Mutations in a minibinder against a bacterial protein

The target was a bacterial pyridoxamine 5'-phosphate oxidase N-terminal domain-containing protein.

Target sequence: MERVFEFLKRAGIWYLATVDEYGNPQVRPFGAQNIFEGKLYIETGLKKQVAKQMLAHPRISISGMVEDKWIRLDAYAVYDERLEAQAAMLEANPTLKTMYAVGDGNTAVFYLKNAKANICSLNKEPEIIEFG

Starting binder sequence: NDSGMSPEERADNMENVVDLIMIGINKGFSEANIRFHAKALAEIYGFEDADEALEEALEEAKKRQ

Structure prediction before any mutation:
């Protein structure tokens, strides 16, 4: 799990794919991650389509790139409504505080369940990491 | 009606372009790199005028700082 967290952190901008109500893929940039209570968390706002999509269909895929390597991360997003999970995310990613506050009714954190990551490169076998 | 996007789709797509800009700024990416990728994302989403969409997203990102 820590290797996946560090990969996403180094990527800086990574992409989250979701499934909409019609079964179509949707994808957008993300850039915040946190480890809290031994789980990998991501953050968005409940007002956004991505949050509605993850609540309705929790199967997600993530991709990002660091130098000549890329990650393929598949998981289930689990919504965590606890204020302490929100606080941990904002403390770890303080630039989010310009748009989000603990308990504001919009800040939403999700942890990754049944996660499988492949860290890939062109010249080597992928590194496979499972957690959650 | 214009780009084939509904008003709701347009708003969500614009929000994603703004998010990319905000992430890029917060991670210390160059302005040129941020502009390039944000414009490319607007083009992928099907905004008719990607330069106008980019400027709208940059203005919104500035307000959020």
């Amino acid at each position: 799990m820590e290797r996946v967290f560090e990969f996403l952190k180094r990527a800086g901008i990574w992409y989250l794919a979701t499934v909409d109500e019609y079964g179509n893929p949707q994808v957008r940039p993300f850039g915040a991650q946190n480890i809290f209570e031994g789980k990998l968390y991501i953050e968005t706002g409940l007002k956004k389509q991505v949050a509605k999509q993850m609540l309705a269909h929790p199967r997600i895929s993530i991709s990002g790139m660091v130098e000549d390597k890329w990650i393929r991360l598949d998981a289930y997003a689990v919504y965590d409504e606890r204020l302490e999970a929100q606080a941990a995310m904002l403390e770890a990613n303080p630039t989010l505080k310009t748009m989000y506050a603990v308990g504001d009714g919009n800040t939403a954190v999700f942890y990754l369940k049944n996660a499988k990551a492949n860290i890939c490169s062109l010249n080597k076998e992928p590194e496979i990491i499972e957690f959650g | 009606n214009d780009s084939g996007m509904s008003p709701e789709e347009r708003a969500d797509n614009m929000e994603n372009v703004v998010d990319l800009i905000m992430i890029g700024i917060n991670k210390g990416f160059s302005e040129a790199n941020i502009r390039f990728h944000a414009k490319a994302l607007a083009e992928i989403y099907g905004f008719e005028d990607a330069d106008e969409a980019l400027e709208e997203a940059l203005e919104e990102a500035k307000k959020r700082q």

All structures and effects on binding were computed, and none was tested experimentally.

Design 1. Leu20 to Phe with Lys27 to His, both in the binder's first helix, worsened predicted binding. In the parent, here the starting binder, Leu20 rested on target Pro29, while Lys27 lay against target Gly12 and hydrogen-bonded to the Gly31 backbone. The variant had no reliable bound structure, but histidine may have been too short to make that bond.

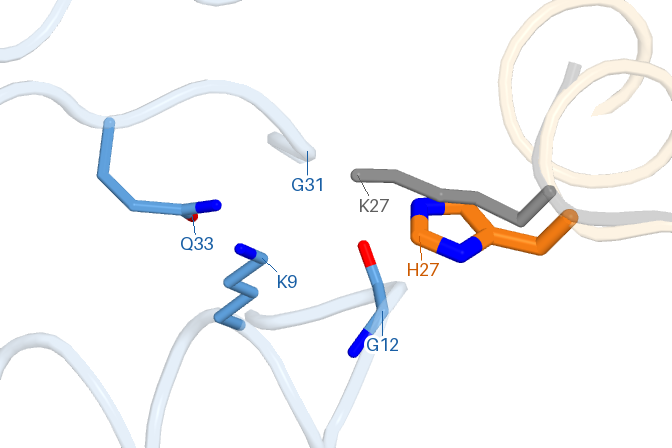
Binder Lys27 to His near target Gly12, Gly31 and Gln33, with the old side chain gray, the new one orange and target residues blue. Throughout, dashed lines are the polar contacts of just the one model drawn; only those that persist from model to model count as bonds in the text.

Design 2. The computed effect of Ile23 to Trp, Gly24 to Phe and Tyr45 to Leu on binding was detrimental. Binder Ile23 had nestled among target Ile13, Pro29, Phe30 and Gly31, and binder Tyr45 had hydrogen-bonded to the target's Val27 backbone. The new placement was uncertain; two added aromatics may have crowded the interface, and leucine lacks tyrosine's hydroxyl.

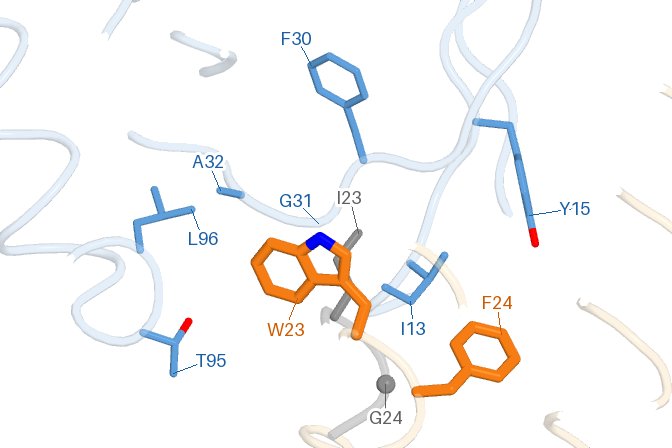
Binder Ile23 to Trp and Gly24 to Phe near target Ile13, Tyr15, Phe30 and Gly31.

Design 3. Predicted binding after Glu8 to Asp and Asp19 to Glu was worse than the parent's. Binder Glu8 had hydrogen-bonded to target Gln49, and binder Asp19 had formed a salt bridge with target Lys48. The new contacts were unresolved, but both mutations kept the charge, suggesting that side-chain length mattered.

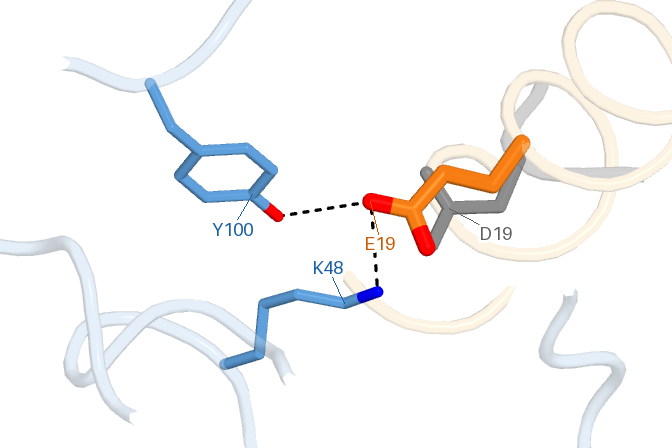
Binder Asp19 to Glu near target Lys48 and Tyr100.

Design 4. In models of the complex, the variant with Phe29 to Arg, Leu41 to Ala and Arg64 to Lys bound less favorably than the parent. Phe29, in a binder loop, had covered target Ile13, and Leu41, in the second helix, had met target Pro29. Loss of nonpolar packing was a plausible cause, though no dependable structure emerged.

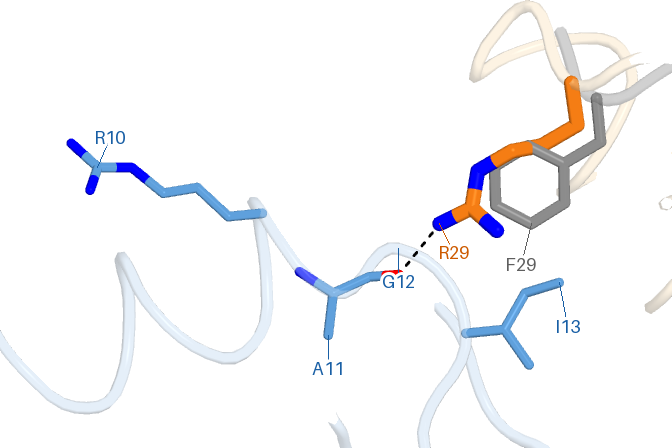
Binder Phe29 to Arg near target Ala11, Gly12 and Ile13.

Design 5. As for His37 to Arg and Glu52 to Ala, the binder ended up with far better predicted binding. Neither original residue had steadily touched the target. Arg37, in the second helix, now grazed target Ile13 and Tyr15, while Ala52, in the third, stayed clear. Binder Phe29 also gained contact with target Gly12. These small shifts did not readily explain so large a gain. Both mutations were carried forward.

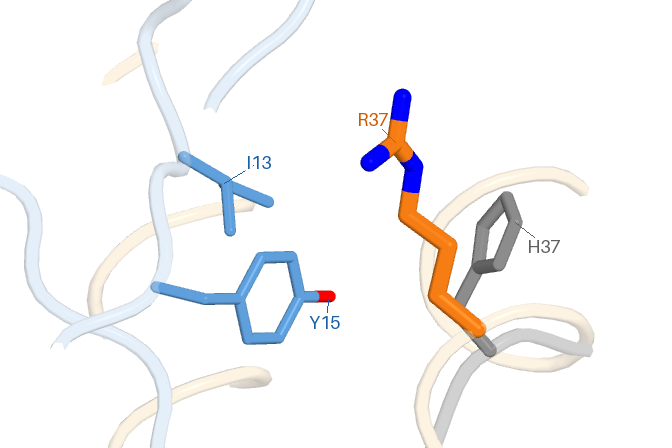
Binder His37 to Arg near target Ile13 and Tyr15.

Design 6. The variant with Asp19 to Thr and Tyr45 to Glu was expected to bind far less avidly than the new parent. It could not be placed reliably. Threonine lacks the charge that had paired with target Lys48, and a charged glutamate cannot donate a hydrogen bond to the target's Val27 backbone as tyrosine probably had.

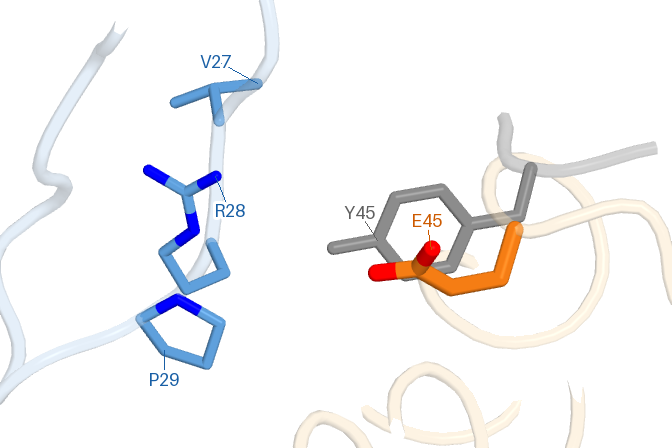
Binder Tyr45 to Glu near target Val27, Arg28 and Pro29.

Design 7. Asp12 to Ser, Asn26 to Ile and Arg64 to Glu together worsened modeled binding. Binder Ser12 only brushed target Gln49, where aspartate had packed, and Glu64 lost a faint contact with target Met99. Binder Ile26 still met target Thr95, and Leu20 gained target Tyr15, apparently without compensating.

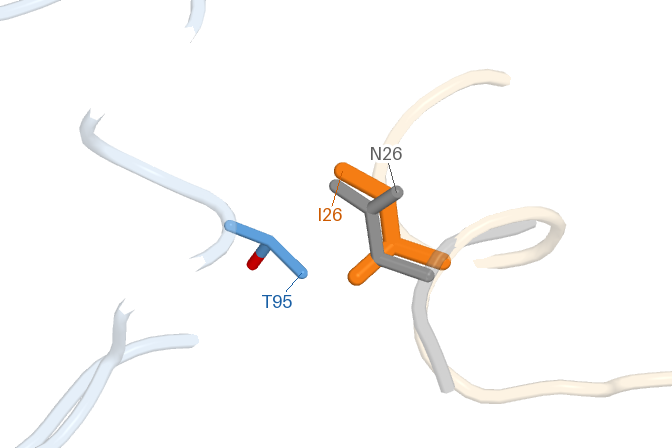
Binder Asn26 to Ile beside target Thr95.

Design 8. The predicted effect of Glu15 to Lys, Phe29 to Met and Arg64 to Glu was strongly detrimental. Binder Glu15 had lain against target Lys48, and binder Phe29 over target Gly12 and Ile13. No trustworthy arrangement emerged; the new lysine may have repelled Lys48, and flexible methionine may have replaced the flat ring poorly.

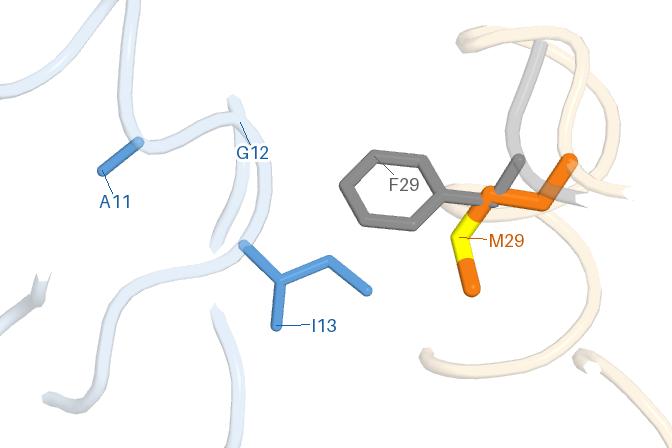
Binder Phe29 to Met near target Ala11, Gly12 and Ile13.

Design 9. Computed binding after Ile23 to Leu, Lys27 to Thr and Arg64 to Met was far worse than the parent's. Binder Leu23 kept isoleucine's partners, but Thr27 lost the hydrogen bond to target Gly31, and binder Phe29 left target Gly12. Several gains, including Met64 against target Met99 and a hydrogen bond from binder Asn26 to target Thr95, seemed insufficient to offset this.

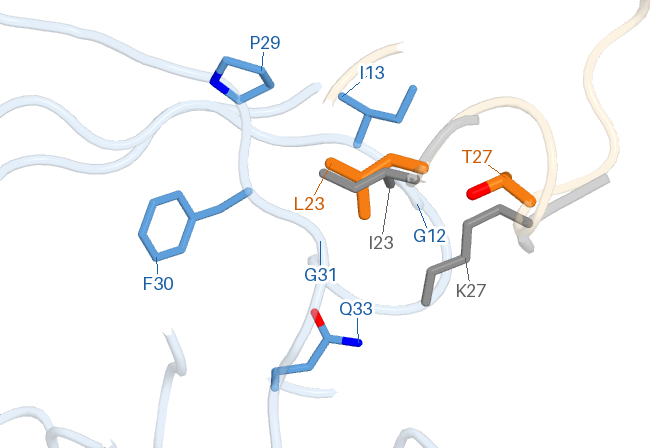
Binder Ile23 to Leu and Lys27 to Thr near target Gly12, Ile13, Pro29 and Gly31.

Design 10. In the modeled complex, the variant with Leu20 to Tyr and Ile23 to Thr bound far less favorably than the parent. Both original side chains had touched target Pro29. The variant's position was uncertain, but a bulkier residue beside a smaller, more polar one probably suited this nonpolar patch badly.

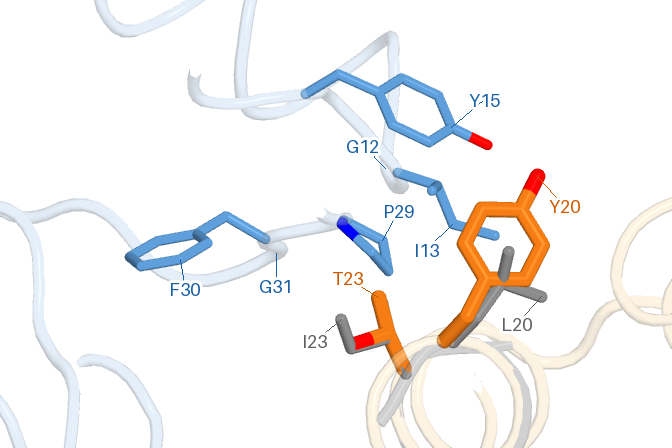
Binder Leu20 to Tyr and Ile23 to Thr, laid onto the parent's pose, near target Ile13, Tyr15, Pro29 and Phe30.

Design 11. As for Glu15 to Trp and Gly24 to Ile, predicted binding ended up far worse. Tryptophan removed a negative charge beside target Lys48, and isoleucine added bulk where glycine had just reached target Ile13. Either could have hurt, and the new contacts could not be assigned.

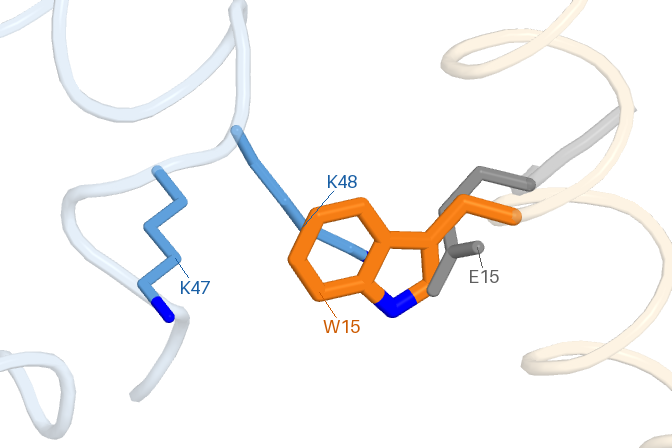
Binder Glu15 to Trp near target Lys47 and Lys48.

Design 12. The variant with Phe29 to Trp and Tyr45 to Val was predicted to bind far less avidly than the parent. Its bound geometry was unclear. Valine's side chain could not keep the hydrogen bond to target Val27, and tryptophan may have been too large beside target Gly12 and Ile13.

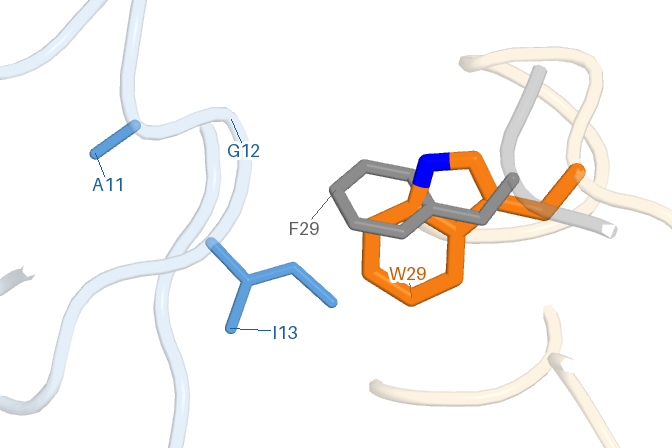
Binder Phe29 to Trp near target Ala11, Gly12 and Ile13.

Design 13. Glu15 to Asp, Asn16 to Phe and Asn26 to Ala greatly worsened predicted binding. These first-helix residues had leaned on target Lys48, Arg28 and Thr95, respectively. The variant lacked a reliable placement; the shorter side chains may have lost reach, or the new ring may have fitted poorly.

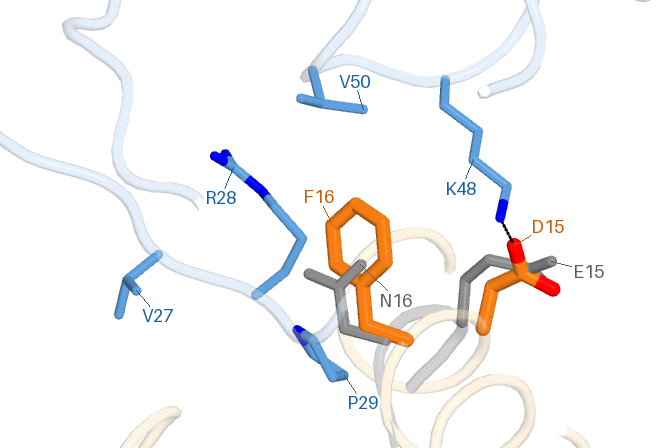
Binder Glu15 to Asp and Asn16 to Phe near target Arg28, Pro29 and Lys48.

Design 14. The computed effect of Ser6 to Thr, Val17 to Leu and Asp49 to Ser on binding was favorable. None of these positions steadily touched the target before or after, though binder Arg37 settled against target Ile13. Positions 6 and 49 lay in loops and 17 in the first helix, which leucine, a better helix former than valine, may have steadied. This design became the parent.

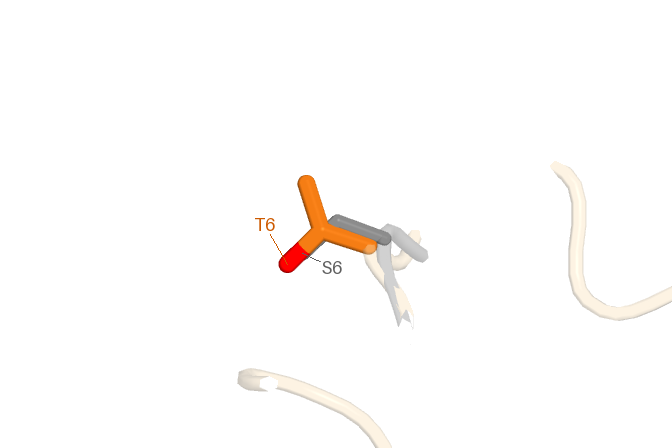
Binder Ser6 to Thr, with no target residue close enough to draw.

Design 15. Predicted binding after Ile25 to Thr, Asn33 to Ser and Ile44 to Val was better than the parent's. These positions in the binder's first two helices made no lasting target contact in either design, and binder Arg37 lost its packing against target Ile13. The contacts did not explain the gain. All three mutations were kept.

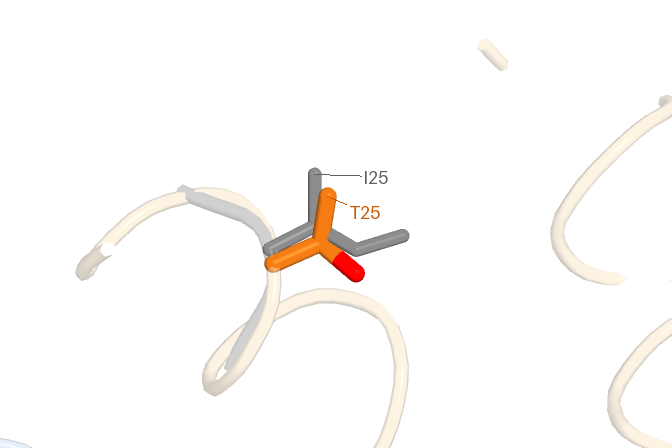
Binder Ile25 to Thr, with no target residue near enough to show.

Design 16. In models, the variant with Asn16 to Gln, Asn26 to Asp and Ala42 to Leu bound far less favorably than the parent. The asparagines had contacted target Arg28 and Thr95, while binder Ala42 had no steady target partner. With no dependable structure, disturbed contacts could not be distinguished from crowding within the binder.

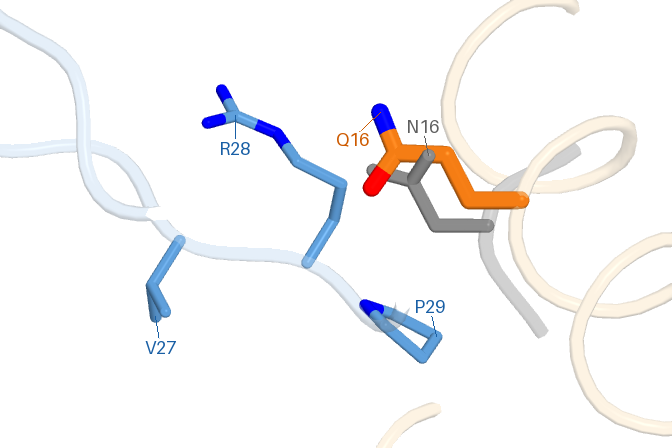
Binder Asn16 to Gln near target Val27, Arg28 and Pro29.

Design 17. As for Asp12 to Phe, Lys27 to Glu and Glu59 to Asp, computed binding ended up far worse. Binder Phe12 still met target Gln49, and Asp59 stayed off the interface. Binder Glu27 kept target Gly12 but lost the Gly31 bond, probably because a carboxylate cannot replace lysine as a donor. Binder Phe29 also left target Gly12, although binder Ile23 regained target Pro29.

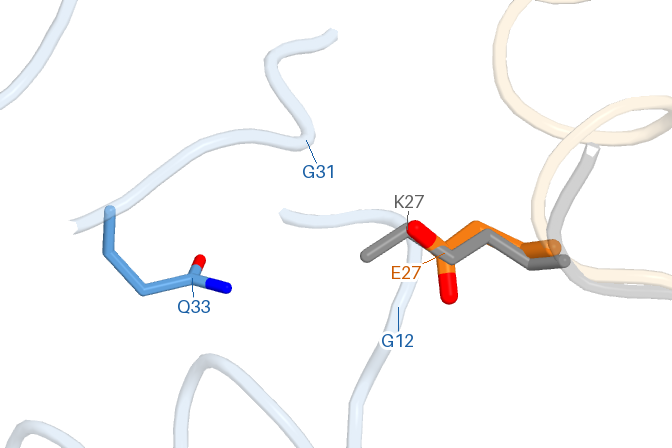
Binder Lys27 to Glu near target Gly12, Gly31 and Gln33.

Design 18. The variant with Ile23 to Leu and Lys27 to Gln was expected to bind far less avidly than the parent. Binder Leu23 added target Ile13 and Pro29 to its contacts, while Gln27 hydrogen-bonded to the backbone of target Gly12 instead of Gly31. Binder Phe29 again lost Gly12. This suggested that lysine's particular bond mattered, although a cost from leucine could not be excluded.

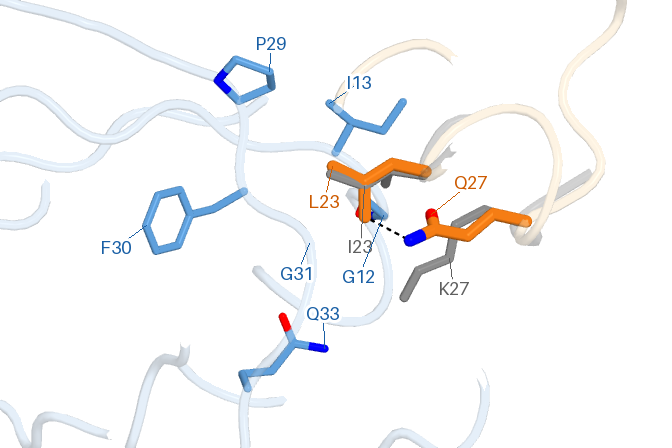
Binder Ile23 to Leu and Lys27 to Gln near target Gly12, Ile13, Pro29 and Gly31.

Design 15 was the best overall, combining its mutations with those of designs 5 and 14. Its interface was confidently modeled, and its predicted binding was far better than the starting binder's.

Final sequence: NDSGMTPEERADNMENLVDLIMIGTNKGFSEASIRFRAKALAEVYGFESADAALEEALEEAKKRQ

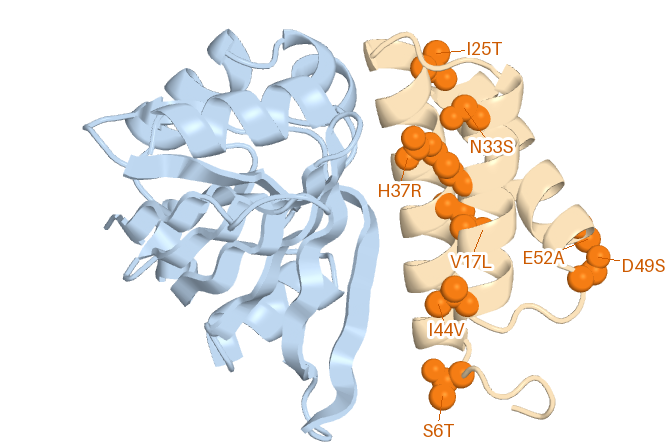
The final complex, with the target pale blue, the binder pale orange and side chains that differ from the start as orange spheres.

The predictions favored keeping the binder's nonpolar center: aliphatic Leu20 and Leu41 on target Pro29, Ile23 on target Phe30 and Gly31, and aromatic Phe29 over target Gly12 and Ile13. Around it, they favored long hydrogen-bond donors, binder Lys27 and Tyr45, for the backbone of target Gly31 and Val27, and acidic binder Glu15 and Asp19 beside target Lys48. Small polar binder residues Asp12, Asn16 and Asn26 met target Gln49, Arg28 and Thr95.

Because mutations came in groups, each preference was an inference. The models disfavored designs that added bulk at the center, removed acids near target Lys48 or replaced either donor. Every predicted gain came from changing positions that had no steady target contact while leaving the interface residues in place.